# Design review: a minibinder against UPF0102 protein B9G39_19365

The target was the UPF0102 protein B9G39_19365 from Zooshikella ganghwensis.

Target sequence: MFWRLSHRHRGSQHEDFALAYLKQHGLKLVQRNYAWKGGEIDLIMLDKTTLVFIEVRYRKNTTYGTAAETLTSSKQRKLINTAKHFLLTQAKHNPPCRFDLLAITGQMPDQQTEWVKNIIQLTY

The starting design was a helical minibinder of 81 residues: QEEREREREELERELAAFLQRMEEVARRNSPEAEEIVEQRIRLILFLMEIDPEFAELYEETLARLLEIRERVRERRRREQQ

Modelled complex:
Amino acid sequence: MFWRLSHRHRGSQHEDFALAYLKQHGLKLVQRNYAWKGGEIDLIMLDKTTLVFIEVRYRKNTTYGTAAETLTSSKQRKLINTAKHFLLTQAKHNPPCRFDLLAITGQMPDQQTEWVKNIIQLTY
Amino acid sequence: QEEREREREELERELAAFLQRMEEVARRNSPEAEEIVEQRIRLILFLMEIDPEFAELYEETLARLLEIRERVRERRRREQQ
Repeated sequence: MFWRLSHRHRGSQHEDFALAYLKQHGLKLVQRNYAWKGGEIDLIMLDKTTLVFIEVRYRKNTTYGTAAETLTSSKQRKLINTAKHFLLTQAKHNPPCRFDLLAITGQMPDQQTEWVKNIIQLTY
Repeated sequence: QEEREREREELERELAAFLQRMEEVARRNSPEAEEIVEQRIRLILFLMEIDPEFAELYEETLARLLEIRERVRERRRREQQ
């Protein structure tokens, strides 16, 4: 059955685009598709010394609305819990850190991107 | 409520494993041990800020890290004498 390879490849295509876009803006890849039983994070990257946890969203068609859509409380909790797990188990990565959203809309070659920094408010 | 209790239990296990690793860092006493422990203290302080629901767990973990840091600092002082 080869549709499983197609499914994985399909998810990777949007993520590959996001990765390339963020690398062009100076970020360095730390890890992709970090997952545990409590959640997952699409991309983890470094922006200079800041660790960035990145949610990648794809929308096939543009609709009225902003890419700066708030995350649901449930999604925010899962992202935070997964980041906690990563930070506690990966000894070489430390704060400061932040959560970003990269929204990709449309299809090649006319894809549009919106990169929203600090989508989860951190108090300090 | 069942979901939150599961999250708490998993965090407790993760913090216990985290502390076990920090005890090992202190036991090996590498030149980098103090810096590693300091970075991990800053991590726990960060987690307390973004995850106040479990502050008591982070406070317990912080107390243990401060004890580990003192052991590492004491060894460093002896080596510098």

The site centred on a target helix bearing R77, I80, N81, K84, H85, L87 and L88. Around it lay the target's W36 and K37, a loop running from Q90 to P95, the strand residues C97 and F99, and the C-terminal L122, T123 and Y124. The binder faced this surface with its first two helices and the loop after them.

All structures and binding changes described here were computed from predicted interfaces, and none was measured. Each round made one or two replacements in the best design so far, called the parent.

## Round 1: R40Y/D51W

Binder R40, on helix 2, hydrogen-bonded to target N94 and the backbone of L87 and H93. Binder D51, in the following loop, formed a salt bridge with target K84. As I read the prediction, R40Y/D51W was a large loss for binding. No reliable complex emerged. Trading two polar anchors for bulky rings probably caused this, though their shares could not be separated.

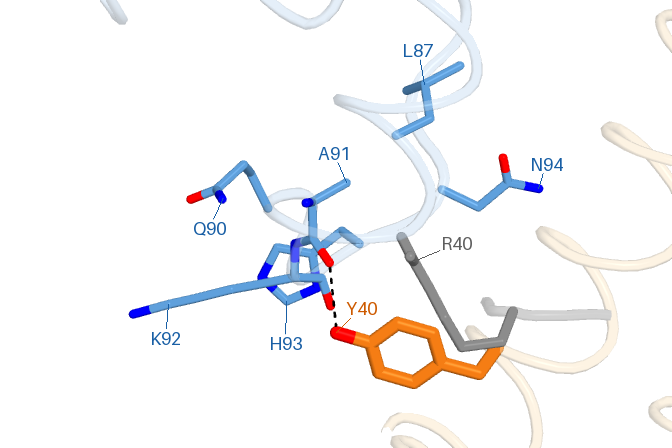
R40Y beside target L87, Q90, A91, K92, H93 and N94, with the old side chain gray, the new one orange and target residues blue. Dashes in these pictures mark polar contacts in a single prediction; the description keeps to bonds found in a majority of the models.

## Round 2: L11Q/I44Y

Binder L11, on helix 1, grazed target K84 and L88, while I44, on helix 2, grazed that same leucine. Against the parent, the variant's predicted binding was judged far worse. The binder could not be placed with confidence. Such light contacts hardly explained the loss, but one or both residues may have supported packing between the binder's helices.

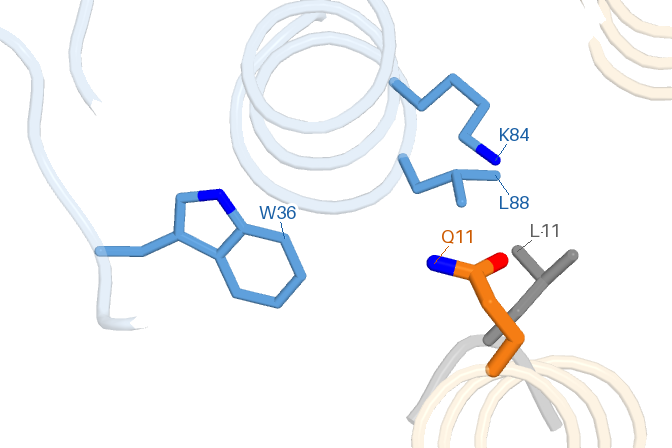
L11Q near target W36, K84 and L88.

## Round 3: E10Q/L43V

Binder E10, on helix 1, rested on target W36 and formed a salt bridge with K37. Binder L43, on helix 2, lay against target L87 and P95. Under E10Q/L43V, interaction with the target was predicted to be favoured, and this became the parent.

Q10 stayed on W36 and hydrogen-bonded to K37, V43 kept both hydrophobic partners, and binder E49 left target Y124. A smaller side chain may have seated helix 2 more comfortably, but neither replacement was tested alone.

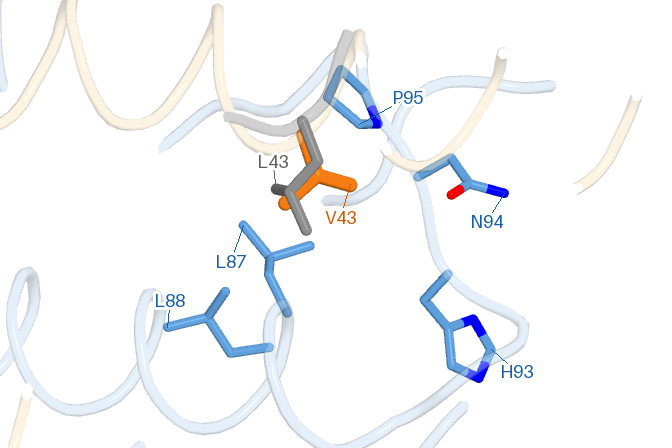
L43V among target L87, L88, H93, N94 and P95.

## Round 4: R4H/R40E

Binder R4, on helix 1, lay against target R77 despite their like charges, and binder R40 bonded to target L87, H93 and N94. The computed consequence of R4H/R40E for complex formation was a large loss. H4 made no lasting contact, and E40 only brushed target L87, Q90 and A91. Glutamate cannot donate hydrogen bonds to backbone carbonyls, a likely cost, although R4H may also have contributed.

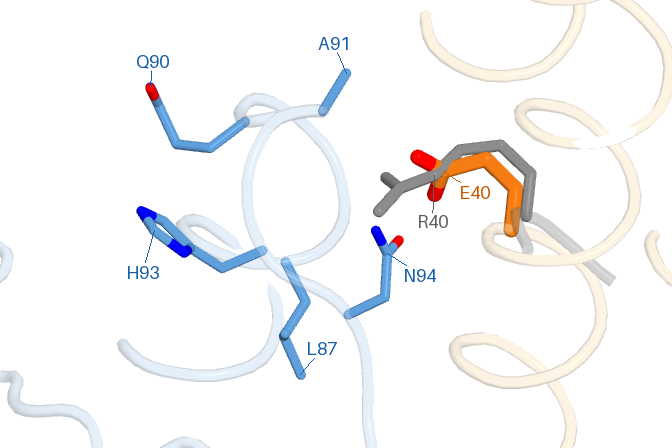
R40E beside target L87, Q90, A91, H93 and N94.

## Round 5: F18R

Binder F18, on helix 1, leaned on target L88. Benchmarked against the parent, F18R ranked far lower for predicted binding. The model found no dependable binding arrangement. Putting a charge against a leucine probably disrupted the hydrophobic cover that binder L15, F18 and L47 had provided together.

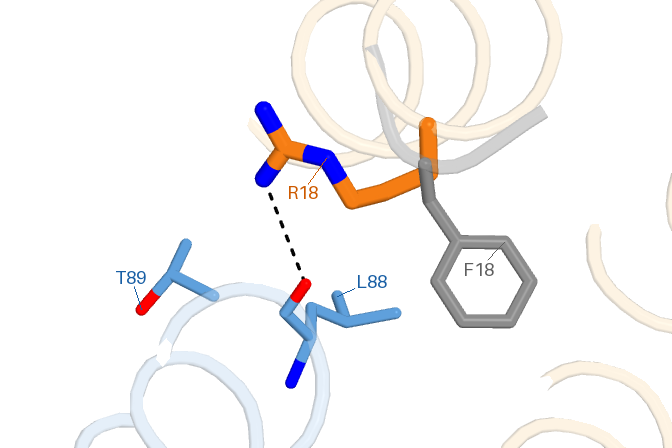
F18R near target L88 and T89.

## Round 6: E49R

Binder E49, near the end of helix 2, touched target L122. I read E49R as a non-event for predicted binding, and the parent stayed. R49 made a backbone-to-backbone hydrogen bond with target T123 and both contacted and hydrogen-bonded to Y124. These contacts brought no evident benefit, perhaps because exposed polar groups were already well served by water.

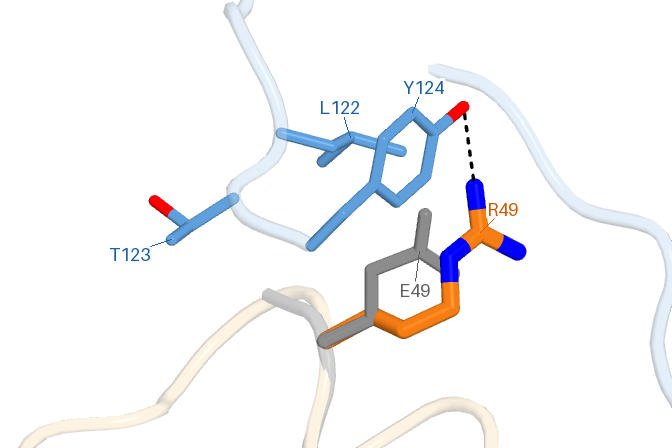
E49R beside target L122, T123 and Y124.

## Round 7: I50L

Binder I50, at the end of helix 2, sat against target I80 and L122. Compared with the parent, I50L was judged better in modelled binding and was carried forward. L50 kept both partners and reached target F99, while binder E49 shifted from target L122 to Y124. Leucine branches farther from the backbone than isoleucine, which probably let it fill this hydrophobic patch more fully.

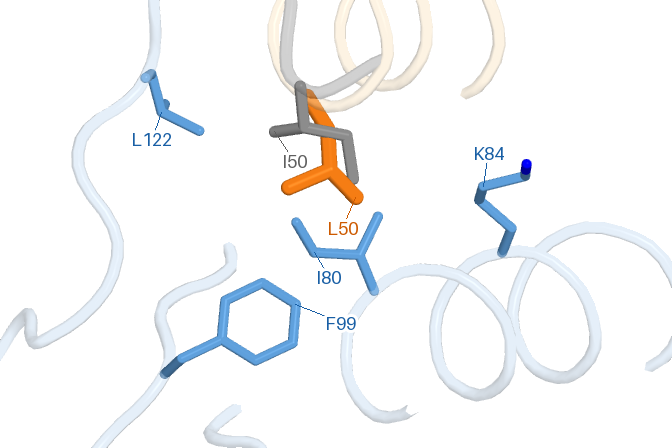
I50L among target I80, K84, F99 and L122.

## Round 8: E38D

Binder E38, on helix 2, had no consistent contact with the target. With E38D, the interaction was expected to be essentially unaffected, and the replacement was not kept. D38 made no lasting contact either, so shortening the side chain while preserving its charge presumably changed little at the interface.

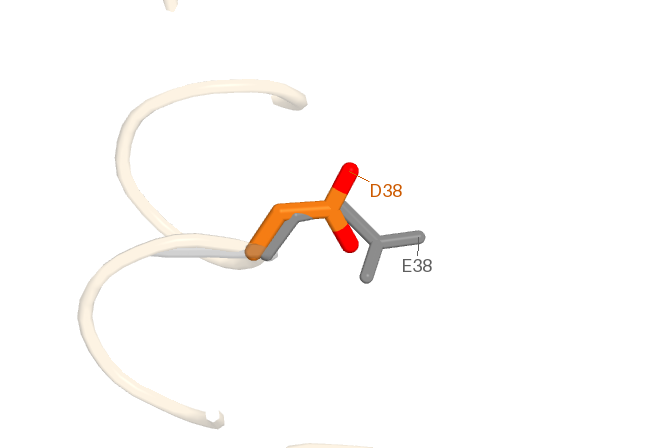
E38D, with no target residue close enough to be drawn.

## Round 9: F18I

The ring of binder F18 still rested on target L88. F18I ranked below the parent for predicted binding. I18 kept that contact, but binder L15 lost its own contact with L88 and binder E14 gained one. A smaller, branched hydrophobe apparently rearranged the cluster, suggesting that size and shape mattered here as well as hydrophobicity.

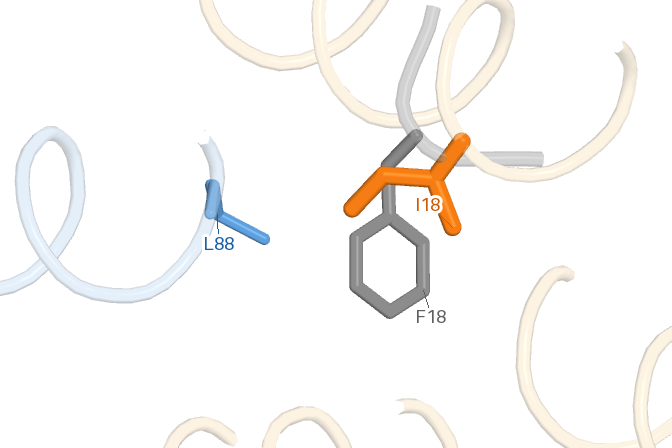
F18I beside target L88.

## Round 10: E49F

Binder E49 now lay against target Y124 and had a backbone hydrogen bond to T123. In my reading of the model, E49F was a loss for binding. F49 kept only the Y124 contact, and binder E7 lost its hydrogen bond to target N81. Contact between the aromatic side chains seemingly did not repay the missing polar interactions.

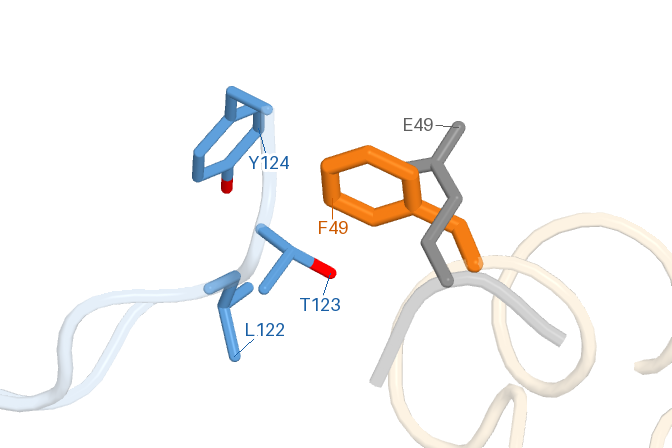
E49F beside target L122, T123 and Y124.

## Round 11: E7H

Binder E7, on helix 1, formed a salt bridge with target R77 and a hydrogen bond with N81. Set against the parent, E7H was predicted to bind worse. H7 only skimmed those two residues. Histidine is mostly uncharged at neutral pH and was probably a poor substitute for a carboxylate facing arginine.

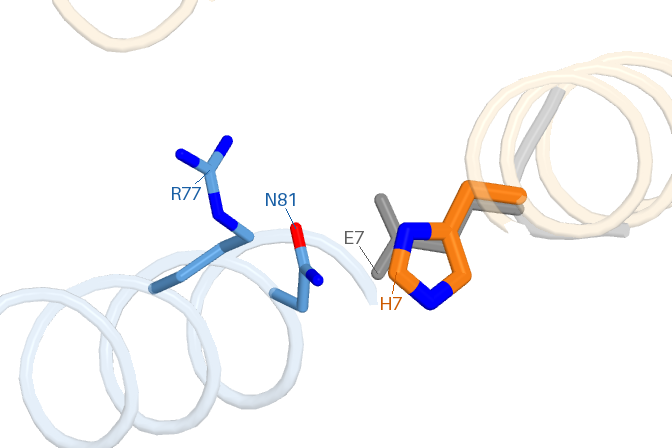
E7H near target R77 and N81.

## Round 12: E49R

This replacement recurred in a parent carrying L50, where binder E49 contacted target T123 and Y124. Under E49R, the modelled interaction was favoured, and the variant became the parent.

R49 lay against target L122 and made backbone hydrogen bonds with T123, including one between the two main chains. That main-chain bond had also appeared in round 6 without a gain, so it was not a sufficient explanation. The neighbouring L50 may have positioned the helix end so that arginine fitted the target's tail better.

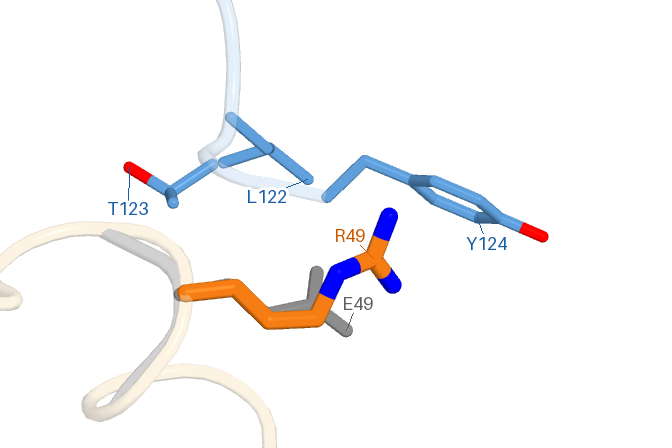
E49R with target L122, T123 and Y124.

## Round 13: E14Q/Q20E

On binder helix 1, E14 touched target W36 and H85, while Q20 had no regular partner on the target. E14Q/Q20E made no appreciable difference to predicted complex formation and was not retained. Q14 kept both contacts, E20 stayed off the interface, and binder R40 gained a hydrogen bond to the backbone of target Q90. Position 14 seemed not to need its charge.

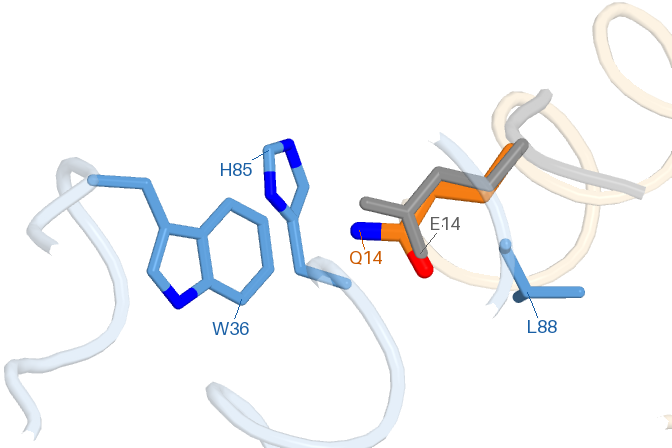
E14Q near target W36, H85 and L88.

## Round 14: Q39S

Binder Q39, on helix 2, rested against target N94. Benchmarked for computed binding, Q39S ranked about level with the parent, which stayed. S39 scarcely reached N94, while binder R40 gained a bond to the backbone of target Q90. The glutamine's contact was probably either minor or offset by that bond.

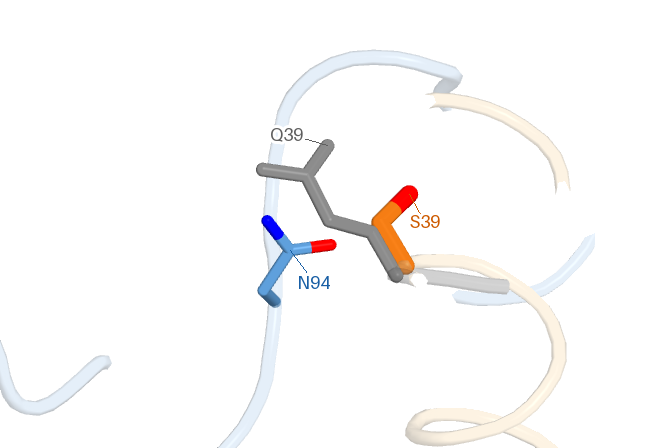
Q39S beside target N94.

## Round 15: Q20E

Binder Q20, which lacked a stable target contact, was now replaced alone. I took the prediction for Q20E as neutral for binding, and the parent was unchanged. E20 also stayed clear of the target, which likely explained why the added charge was tolerated.

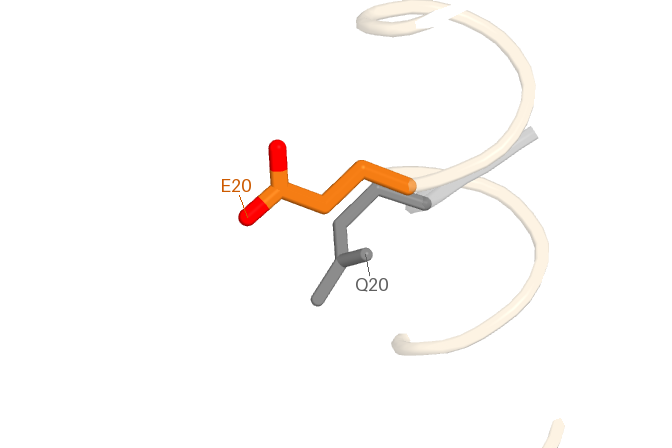
Q20E, with no target residue near enough to be shown.

## Round 16: L15A

Binder L15, on helix 1, pressed against target L88. Relative to the parent, the computed binding of L15A was judged far worse. The prediction did not settle on a trustworthy complex. Alanine probably left a gap in the hydrophobic cluster around L88, and may also have loosened the binder's own core.

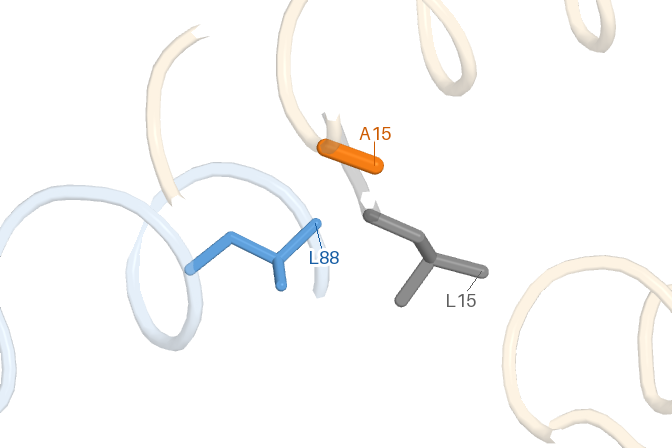
L15A beside target L88.

## Round 17: R40M

Binder R40 lay along target A91 and hydrogen-bonded to N94 and the backbone of L87 and H93. With R40M, interaction with the target was predicted to be disfavoured. M40 made only glancing contact with L87 and A91. Methionine offered a long, flexible chain without hydrogen-bond donors, suggesting that arginine's guanidinium group was what mattered.

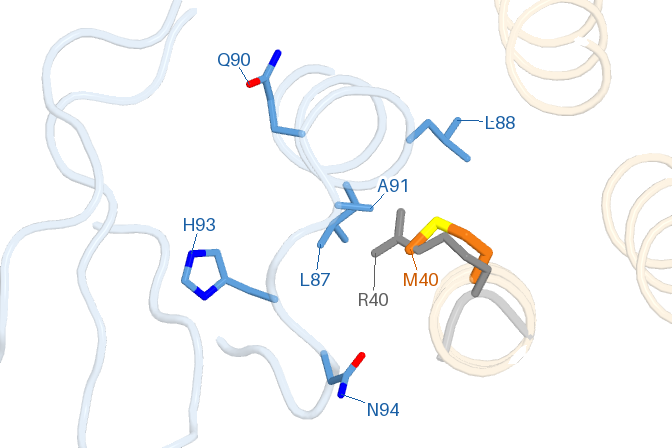
R40M among target L87, L88, Q90, A91, H93 and N94.

## Round 18: R40T

The parent's R40 still engaged target L87, A91, H93 and N94. For modelled complex formation, R40T meant a loss. T40 held no persistent target contact. Threonine can donate a hydrogen bond but was presumably too short to reach the loop, so this position appeared to need both reach and donors.

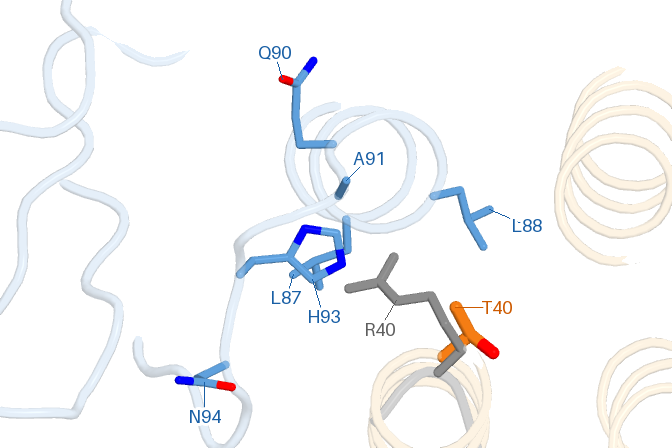
R40T among target L87, L88, Q90, A91, H93 and N94.

## Round 19: R49L/D51E

Binder R49 touched target L122 and bonded to T123, while binder D51 formed its salt bridge with target K84. R49L/D51E ranked about equally with the parent for predicted binding and was not adopted.

L49 contacted target L122 and Y124 and kept the main-chain bond with T123. E51 preserved the salt bridge and reached target I80, and binder R40 gained a bond to the backbone of target Q90. Conserving the main interactions probably explained the tie, although opposing effects could have cancelled.

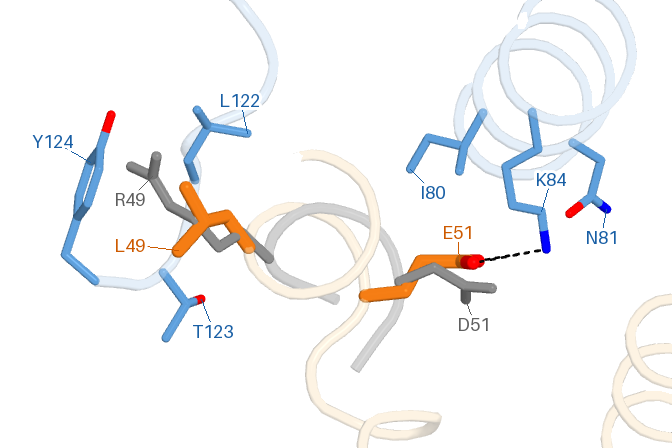
R49L/D51E near target I80, N81, K84, L122, T123 and Y124.

## The resulting design

The best design was the one from round 12, carrying E10Q/L43V/E49R/I50L. Its predicted binding was far better than that of the starting design, and its interface was modelled with confidence.

Final sequence: QEEREREREQLERELAAFLQRMEEVARRNSPEAEEIVEQRIRVILFLMRLDPEFAELYEETLARLLEIRERVRERRRREQQ

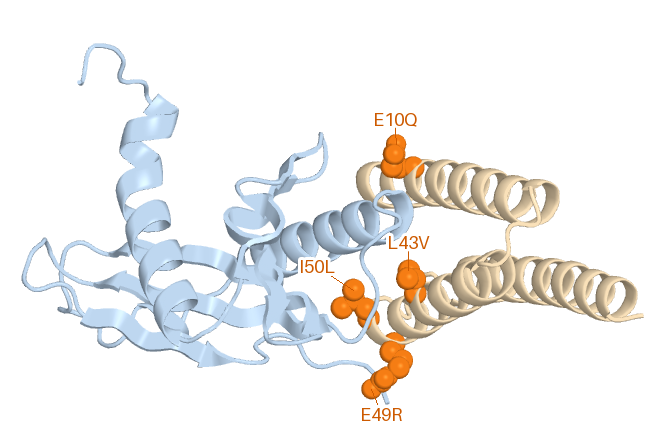
The whole final complex, with the target pale blue, the binder pale orange and the side chains that differ from the start as orange spheres.

## What this target wants from a binder

The predictions favoured a hydrophobic centre, with binder L15, F18 and L47 around target L88, and binder V43 and F46 against target L87 and P95. Leucine did far better than alanine at position 15, and phenylalanine beat both alternatives at 18. At position 50, leucine suited the target's I80, F99 and L122 better than isoleucine.

Around that centre, they favoured specific polar anchors: binder R40 donating hydrogen bonds to target L87, H93 and N94, and binder E7 facing target R77. An acid at binder position 51 paired with target K84, though that position was never varied alone. Binder Q10 and V43 were supported only as a pair. Arginine at 49, beside the target's tail, helped only once L50 was present, so a neutral replacement could be worth retesting after a neighbour changed. Binder positions 14, 20, 38 and 39 tolerated the polar replacements tried.

The predictions argued against shrinking binder L15, putting a charge or a smaller side chain at 18, giving up R40, or placing histidine at 7 or phenylalanine at 49. They also disfavoured L11Q/I44Y, a warning that binder residues with little target contact were not necessarily free to change.